# Editing a helical minibinder against a minor tail protein

The target was a minor tail protein, or possibly one domain of it.

Target sequence: MAMIFAKPRLMRWNGNAITDHNRGDLGIDVERIEKKQRMADGTMRKYIVADKRTFSVTWNNLPHSAAFTVDGFWGANEIENFYNSNPGGVTLELTYGSGEVDTFTVMFSDFNANLTKRGAYDFWEITVAMEQV

Starting binder, 72 residues: SEEEEEEEVKKEYKKSLRRARKRYREGMKEVKEAGGSDEAFEEVKDFYLLLLKEARERAKRLLKDAREEYNQ

Predicted structure:
């Protein structure tokens, strides 16, 4: 399944708004989970168990906190703290310019933070991956 | 509509400019109260200019996205 890229105006985790300051497009990949069974009469049956999404996104040169982001929403520190505090299911809400809202239950599958500038104001590269549960 | 979405982006851009100016005033006050150096004041100014640049780039991106959304 080819990855598509979404451009939500607003992303939220458990209702908490995350900045789009230097946020790249949201990569969405759909995995179709299928099951094949050999029936007692010898026939093969195939059915779709689920279509599941994985999400990935990177922020480049993200200020460390909400106090320094262009929209006042969560910066790098808040994102990392949320990741560390939420090993289970998380509600991902995507709001688009049209007003449409998509909601998913996800779990974090990867997190990477690299300091890109140290000084009076620290900046980070943050990459997050999530899997639909 | 495209017009409504673009107007919202412009309103958000103006809010970001106000936020950047507020951050600048607070930063300058904090440095002054700490007895800061010329370098510390320059860092506050440089960050302000960066926030202005990034607010403009964000607004440009959102306007481009809105136009593309309604042209499909």
């Amino acid at each position: 399944m080819a990855m598509i890229f979404a451009k939500p105006r607003l992303m939220r985790w458990n209702g908490n708004a995350i900045t789009d300051h230097n946020r790249g497009d949201l990569g969405i990949d759909v995995e179709r989970i299928e099951k094949k069974q050999r029936m007692a009469d010898g026939t093969m049956r195939k059915y779709i168990v689920a279509d599941k999404r994985t999400f990935s996104v990177t922020w480049n040169n993200l200020p460390h906190s909400a106090a320094f982001t262009v929209d006042g929403f969560w910066g790098a520190n808040e994102i990392e703290n949320f990741y560390n505090s939420n090993p289970g299911g998380v509600t991902l809400e995507l709001t688009y310019g049209s007003g449409e809202v998509d909601t998913f239950t996800v779990m974090f599958s990867d997190f990477n933070a690299n300091l890109t500038k140290r000084g009076a104001y620290d900046f980070w590269e943050i990459t997050v991956a999530m899997e639909q549960v | 509509s495209e017009e409504e979405e673009e107007e919202e982006v412009k309103k958000e851009y103006k809010k970001s400019l106000r936020r950047a100016r507020k951050r600048y005033r607070e930063g300058m006050k904090e440095v002054k109260e700490a007895g800061g150096s010329d370098e510390a004041f320059e860092e506050v100014k440089d960050f302000y200019l960066l926030l202005l640049k990034e607010a403009r780039e964000r607004a440009k991106r959102l306007l481009k996205d809105a136009r593309e959304e309604y042209n499909q």

The site consisted mostly of target loops, including D20 to D25, A66 to G72 and G119 to Y121, with target R9 and F123 on strands. The binder faced it with two helices. All structures and binding effects described here were computed, and none was measured.

Each step edited the incumbent, the best design up to that point, and was compared with it. Residues belong to the binder unless marked as the target's.

## Step 1: E5Q+S16T

In helix 1, E5 lay against target G97, while S16 hydrogen-bonded to the backbone of target V70. The model predicted impaired binding for E5Q+S16T, and the incumbent stayed. T16 kept the serine's contacts, but Q5 only grazed target G97, and R61 lost its backbone bond to target D20. Either edit could have been responsible.

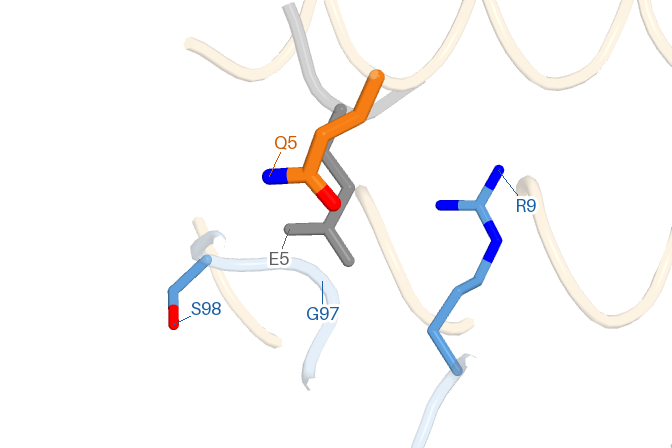
E5Q is shown near target R9, G97 and S98, with the old side chain gray, the new one orange and target residues blue. Each close-up shows one of several predicted models, with close polar atoms joined by dashes; the description keeps to bonds found in a majority of the models.

## Step 2: Y70F

Y70, in helix 2, made marginal contact with target S98. Y70F seemed to diminish predicted affinity and was dropped. F70 had no stable target contact, suggesting that the hydroxyl helped, although so faint a contact explained little.

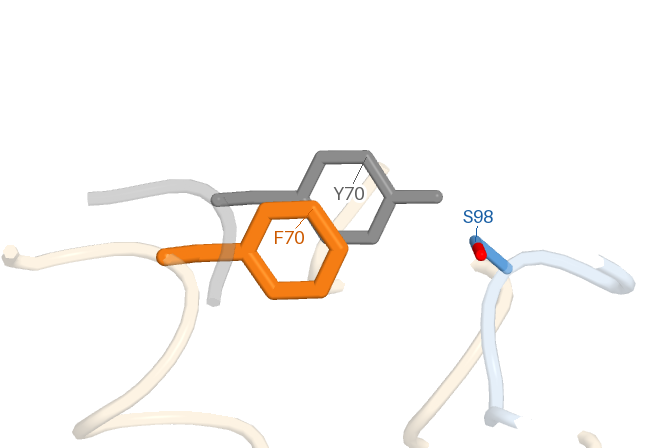
Y70F is shown beside target S98.

## Step 3: V9I+R23L

In helix 1, V9 grazed target R9, and R23 rested on target F68. The computed binding call for V9I+R23L was an improvement, making this the incumbent. Both new side chains touched the target only lightly, but R19 gained hydrogen bonds to the backbone of target A66, A67 and T69. Removing a neighboring positive charge may have let R19 settle onto that loop, though neither edit was tested alone.

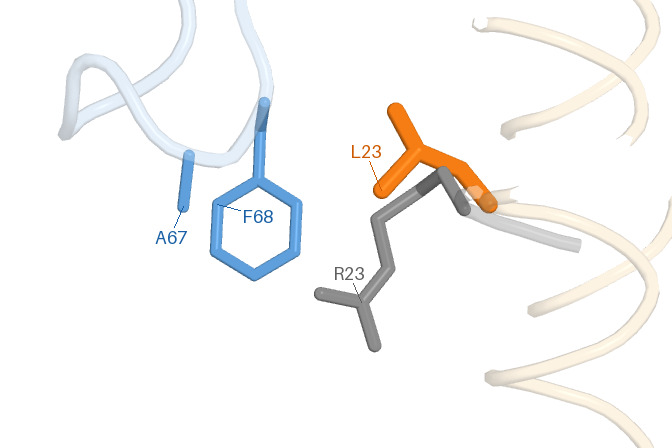
R23L is shown with target A67 and F68.

## Step 4: E43S+R58K

In helix 2, E43 hydrogen-bonded to the backbone of target A120, and R58 formed a salt bridge with target D20. The predicted outcome of E43S+R58K for target engagement was a large loss, and the pair was discarded. The binder could no longer be placed reliably, so no new contacts were available to explain the result.

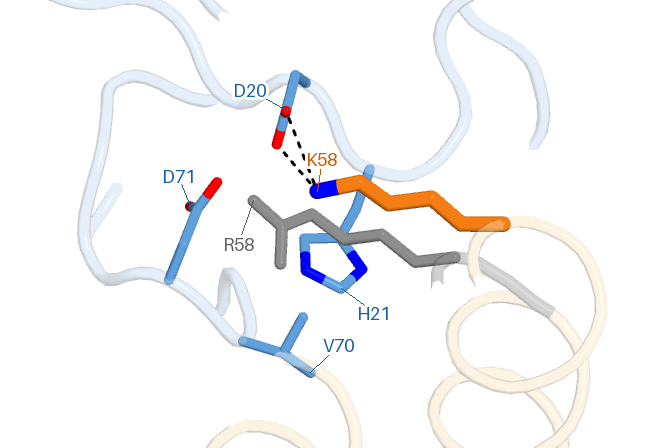
R58K is shown with target D20, H21, V70 and D71.

## Step 5: R61Q

R61, in helix 2, hydrogen-bonded to the backbone of target D20. Model output for R61Q indicated impaired binding, so arginine stayed. Q61 merely brushed target K7, and S16 lost its backbone bond to target V70. A long, positive side chain probably suited the surroundings of acidic target D20 better.

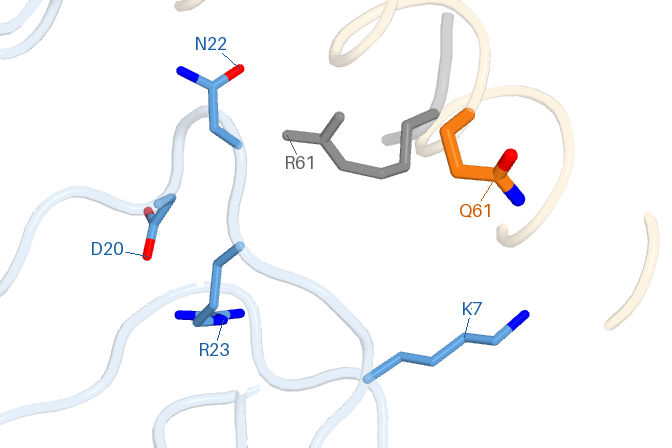
R61Q is shown with target K7, D20, N22 and R23.

## Step 6: E5Q+R61Y

E5 still touched target G97, and R61 the backbone of target D20. E5Q+R61Y appeared to diminish predicted affinity sharply and was rejected. Q5 shifted to target S98 and Y61 to target K7, while S16 again lost its bond to target V70. The result fitted a preference for arginine at position 61, although E5Q may have contributed.

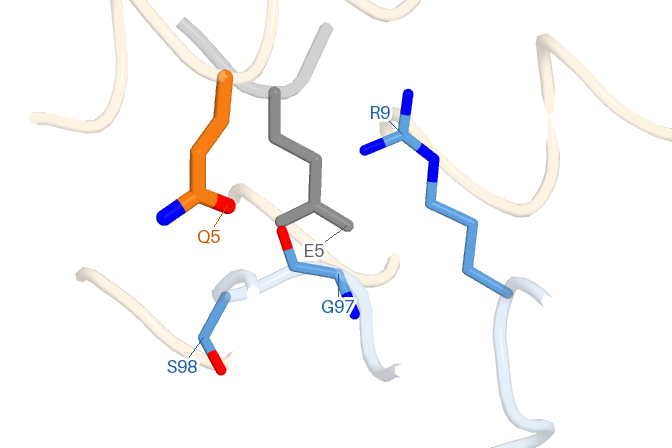
E5Q is shown with target R9, G97 and S98.

## Step 7: E5D+E69L

E5 contacted target G97, while E69, in helix 2, skimmed target S98. Binding of E5D+E69L was computed to be weaker than that of the incumbent, which remained. L69 settled against target S98, but D5 scarcely reached target G97. Aspartate preserved the charge, so side-chain length may have mattered, unless the cost came from L69.

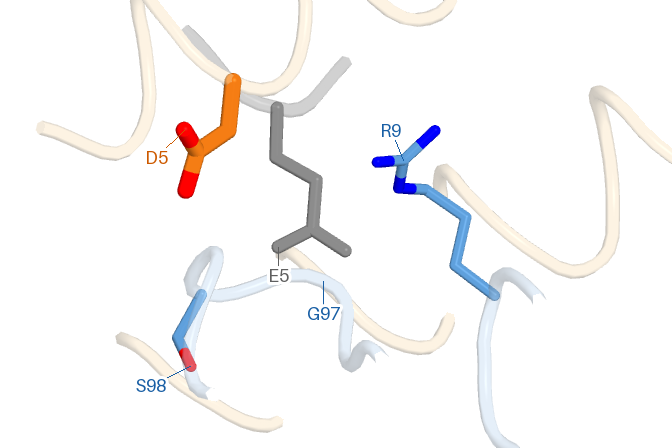
E5D is shown with target R9, G97 and S98.

## Step 8: E43Y+E54W

E43 bonded to the backbone of target A120. E54, also in helix 2, bonded to that of target N22 and touched target H21 and V70. The modelled outcome of E43Y+E54W was a loss of engagement, and neither edit was kept. Y43 bonded to the backbone of target Y121, while W54 reached target N61 and F123 but lost the glutamate's hydrogen bond. The bulky rings may have fitted poorly despite their new contacts.

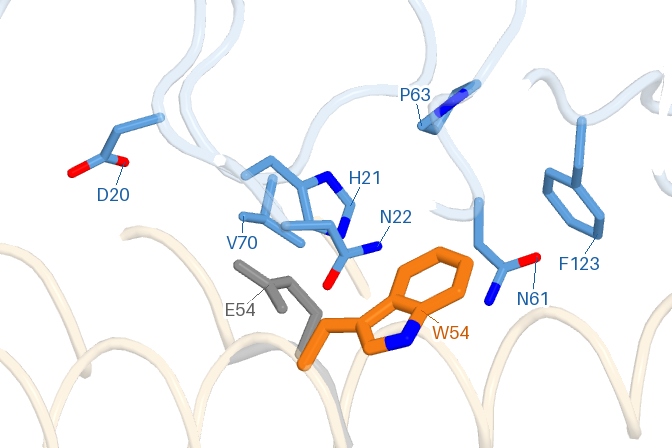
E54W is shown with target residues including H21, N22, N61 and F123.

## Step 9: E54A+D65N

E54 lay against target H21, N22 and V70, and D65, further along helix 2, formed a salt bridge with target K7. The model predicted improved binding for E54A+D65N, which became the incumbent. A54 still touched target H21, and N65 touched target K7 without the bridge. R19 and L51 gained contact with target V70, whose backbone now bonded to R19 instead of S16. A small residue at position 54 may have eased this fit, but its effect was not isolated.

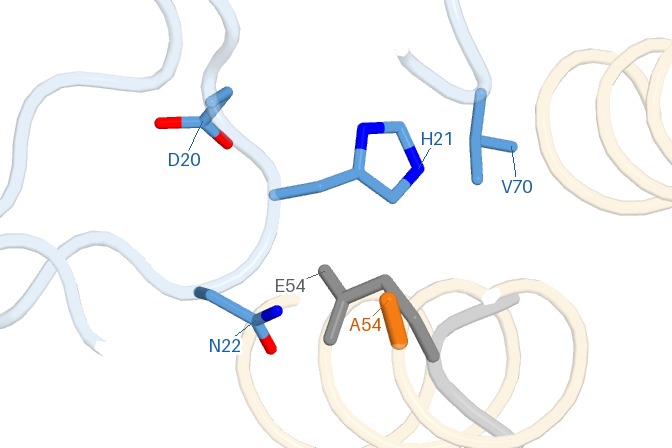
E54A is shown with target D20, H21, N22 and V70.

## Step 10: E5V+E57A

E5 rested on target G97, whereas E57, in helix 2, had no persistent target contact. E5V+E57A seemed to lower predicted affinity and was set aside. V5 only grazed target R9, and A57 stayed clear of the target. Every replacement of E5 had loosened contact with target G97, a plausible common cause, though each came with another edit.

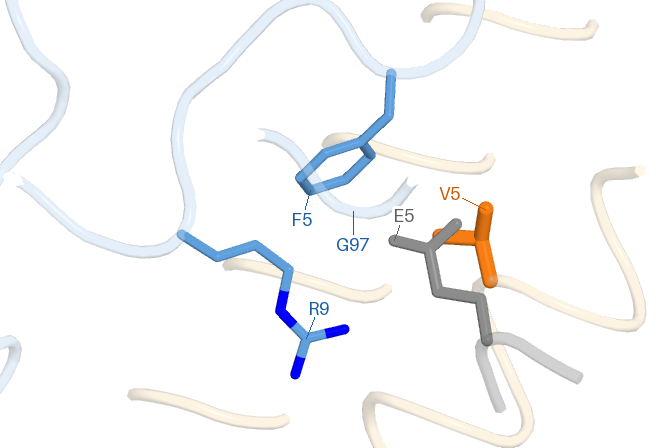
E5V is shown with target F5, R9 and G97.

## Step 11: E8D+L50G

E8, in helix 1, formed a salt bridge with target R9, and L50, in helix 2, leaned on target F123. The computed binding call for E8D+L50G was essentially unchanged, so the incumbent stayed. D8 preserved the bridge, while G50 lost the hydrophobic contact. That contact was apparently dispensable, or its loss was offset elsewhere.

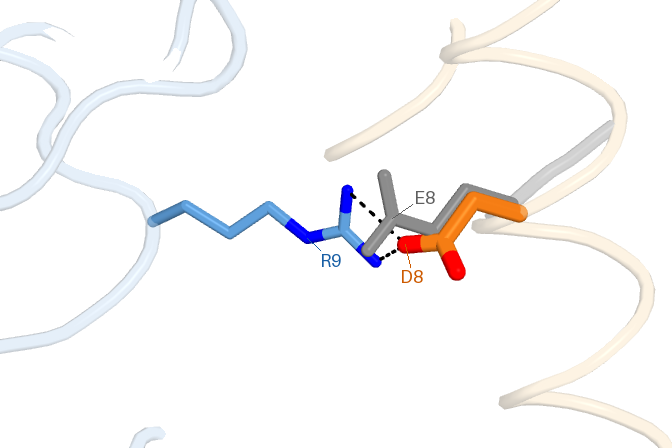
E8D is shown beside target R9.

## Step 12: S16N

By now S16 only brushed target H21 and V70. The predicted outcome of S16N for engagement was an improvement, and the edit was carried forward. N16 hydrogen-bonded to target H21 and rested against target V70, although N65 lost contact with target K7. The longer amide probably spanned a gap that serine could not.

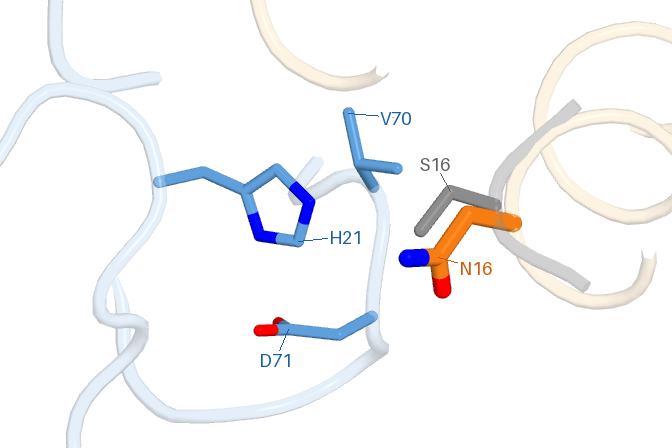
S16N is shown with target H21, V70 and D71.

## Step 13: E43I+A55M

E43 bonded to the backbone of target A120, and A55, in helix 2, lightly touched target H21 and V70. Model output for E43I+A55M indicated greatly impaired binding, and both edits were dropped. I43 lay against target A120 and Y121 without the hydrogen bond. M55 met target V70, while R19 lost its hold there and N16 lost its bond to target H21. Crowding by methionine, loss of the glutamate, or both could have explained this.

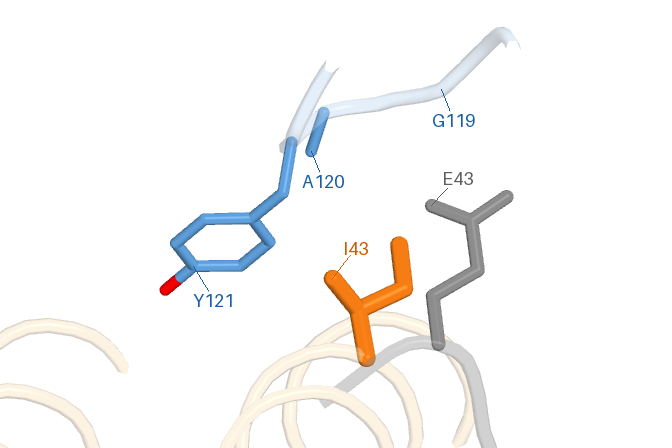
E43I is shown with target G119, A120 and Y121.

## Step 14: R58I+L62N

In helix 2, R58 formed a salt bridge with target D20 but also sat near positively charged target R9, which L62 touched. R58I+L62N appeared to enhance predicted affinity and became the incumbent. I58 rested on target D20, and N62 on target R9. N16, R19 and A54 gained contacts along target V70 to G72, although N16, R19 and R61 each lost a hydrogen bond. Relief of charge repulsion and closer packing may have outweighed the lost bridge and bonds.

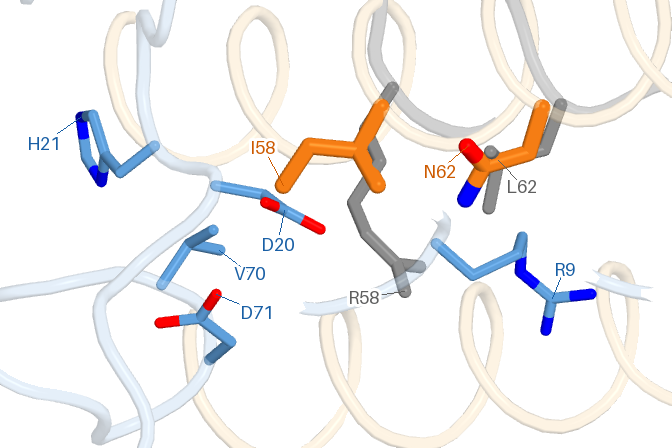
R58I+L62N is shown with target R9, D20, H21, V70 and D71.

## Step 15: I9D+F47Y

I9 touched target R9, and F47, in helix 2, nestled among target F68, Y121 and F123. Binding of I9D+F47Y was computed to be weaker, and the incumbent stood. Y47 kept the aromatic contacts and added a bond to the backbone of target F68. D9 formed a salt bridge with target R9, but E12 lost its own. One bridge may simply have displaced another, and burying a hydroxyl may have cost more than its bond returned.

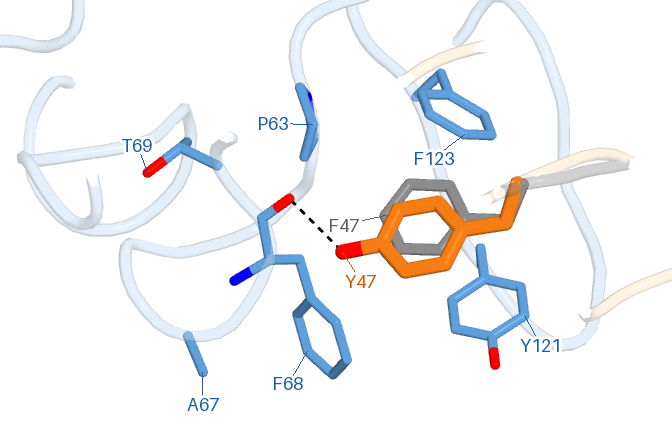
F47Y is shown with target residues including F68, Y121 and F123.

## Step 16: E12D+I58R

E12, in helix 1, formed a salt bridge with target R9, and I58 touched target D20. The predicted outcome of E12D+I58R for engagement was a large loss, and the pair was rejected. R58 bridged to target D20 and D71, but D12 had no lasting target contact, and N16, L23 and A54 each lost a contact. Aspartate was probably too short, and the returning arginine may have disturbed the packing.

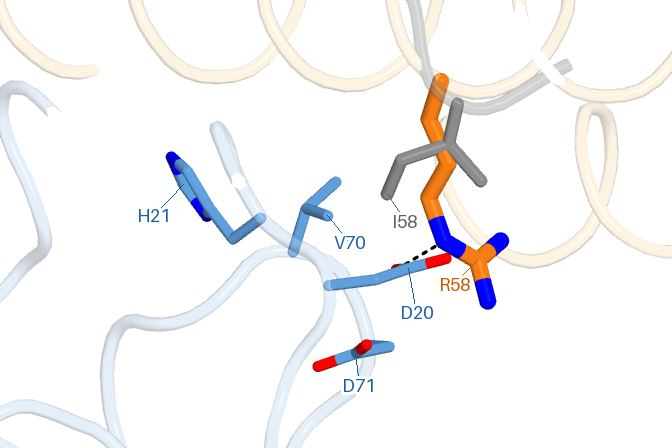
I58R is shown with target D20, H21, V70 and D71.

## The final design: V9I+S16N+R23L+E54A+R58I+L62N+D65N

The incumbent from step 14 was the best overall. It was predicted to bind far better than the starting design, with a confidently modelled interface.

Final sequence: SEEEEEEEIKKEYKKNLRRARKLYREGMKEVKEAGGSDEAFEEVKDFYLLLLKAAREIAKRNLKNAREEYNQ

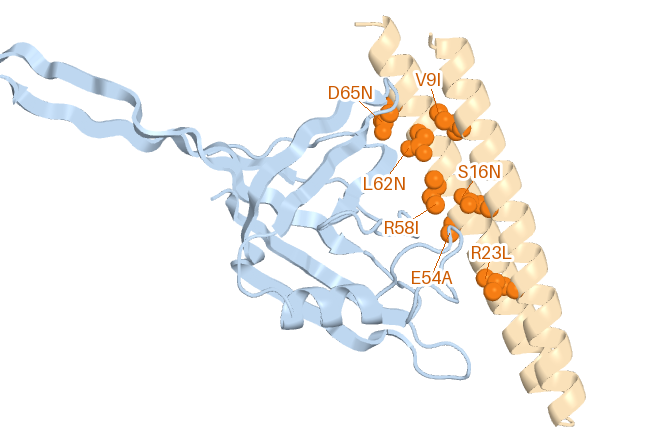
The final complex is shown with the target pale blue, the binder pale orange and side chains that differ from the start as orange spheres.

## What this target wants from a binder

The predictions favored a close fit to the target loop from A66 to G72. Arginine at position 19 bonded to its backbone, asparagine at 16 lay alongside, and leucines at 23 and 51 supplied hydrophobic contact. Phenylalanine at 47 met the target's aromatic cluster. Near target D20 and H21, the favored design had a small residue at 54, an uncharged one at 58 and arginine at 61. Glutamates at 5 and 12 paired with target R9, and E68 with target K7.

The predictions disfavored designs that replaced E5, E43 or R61, shortened E12, removed the Y70 hydroxyl, or put bulky residues at 54 or 55. Only S16N, R61Q and Y70F were tested alone, so the other preferences remained inferences. An added hydrogen bond or salt bridge did not reliably improve predicted binding, particularly when existing contacts were lost along the way.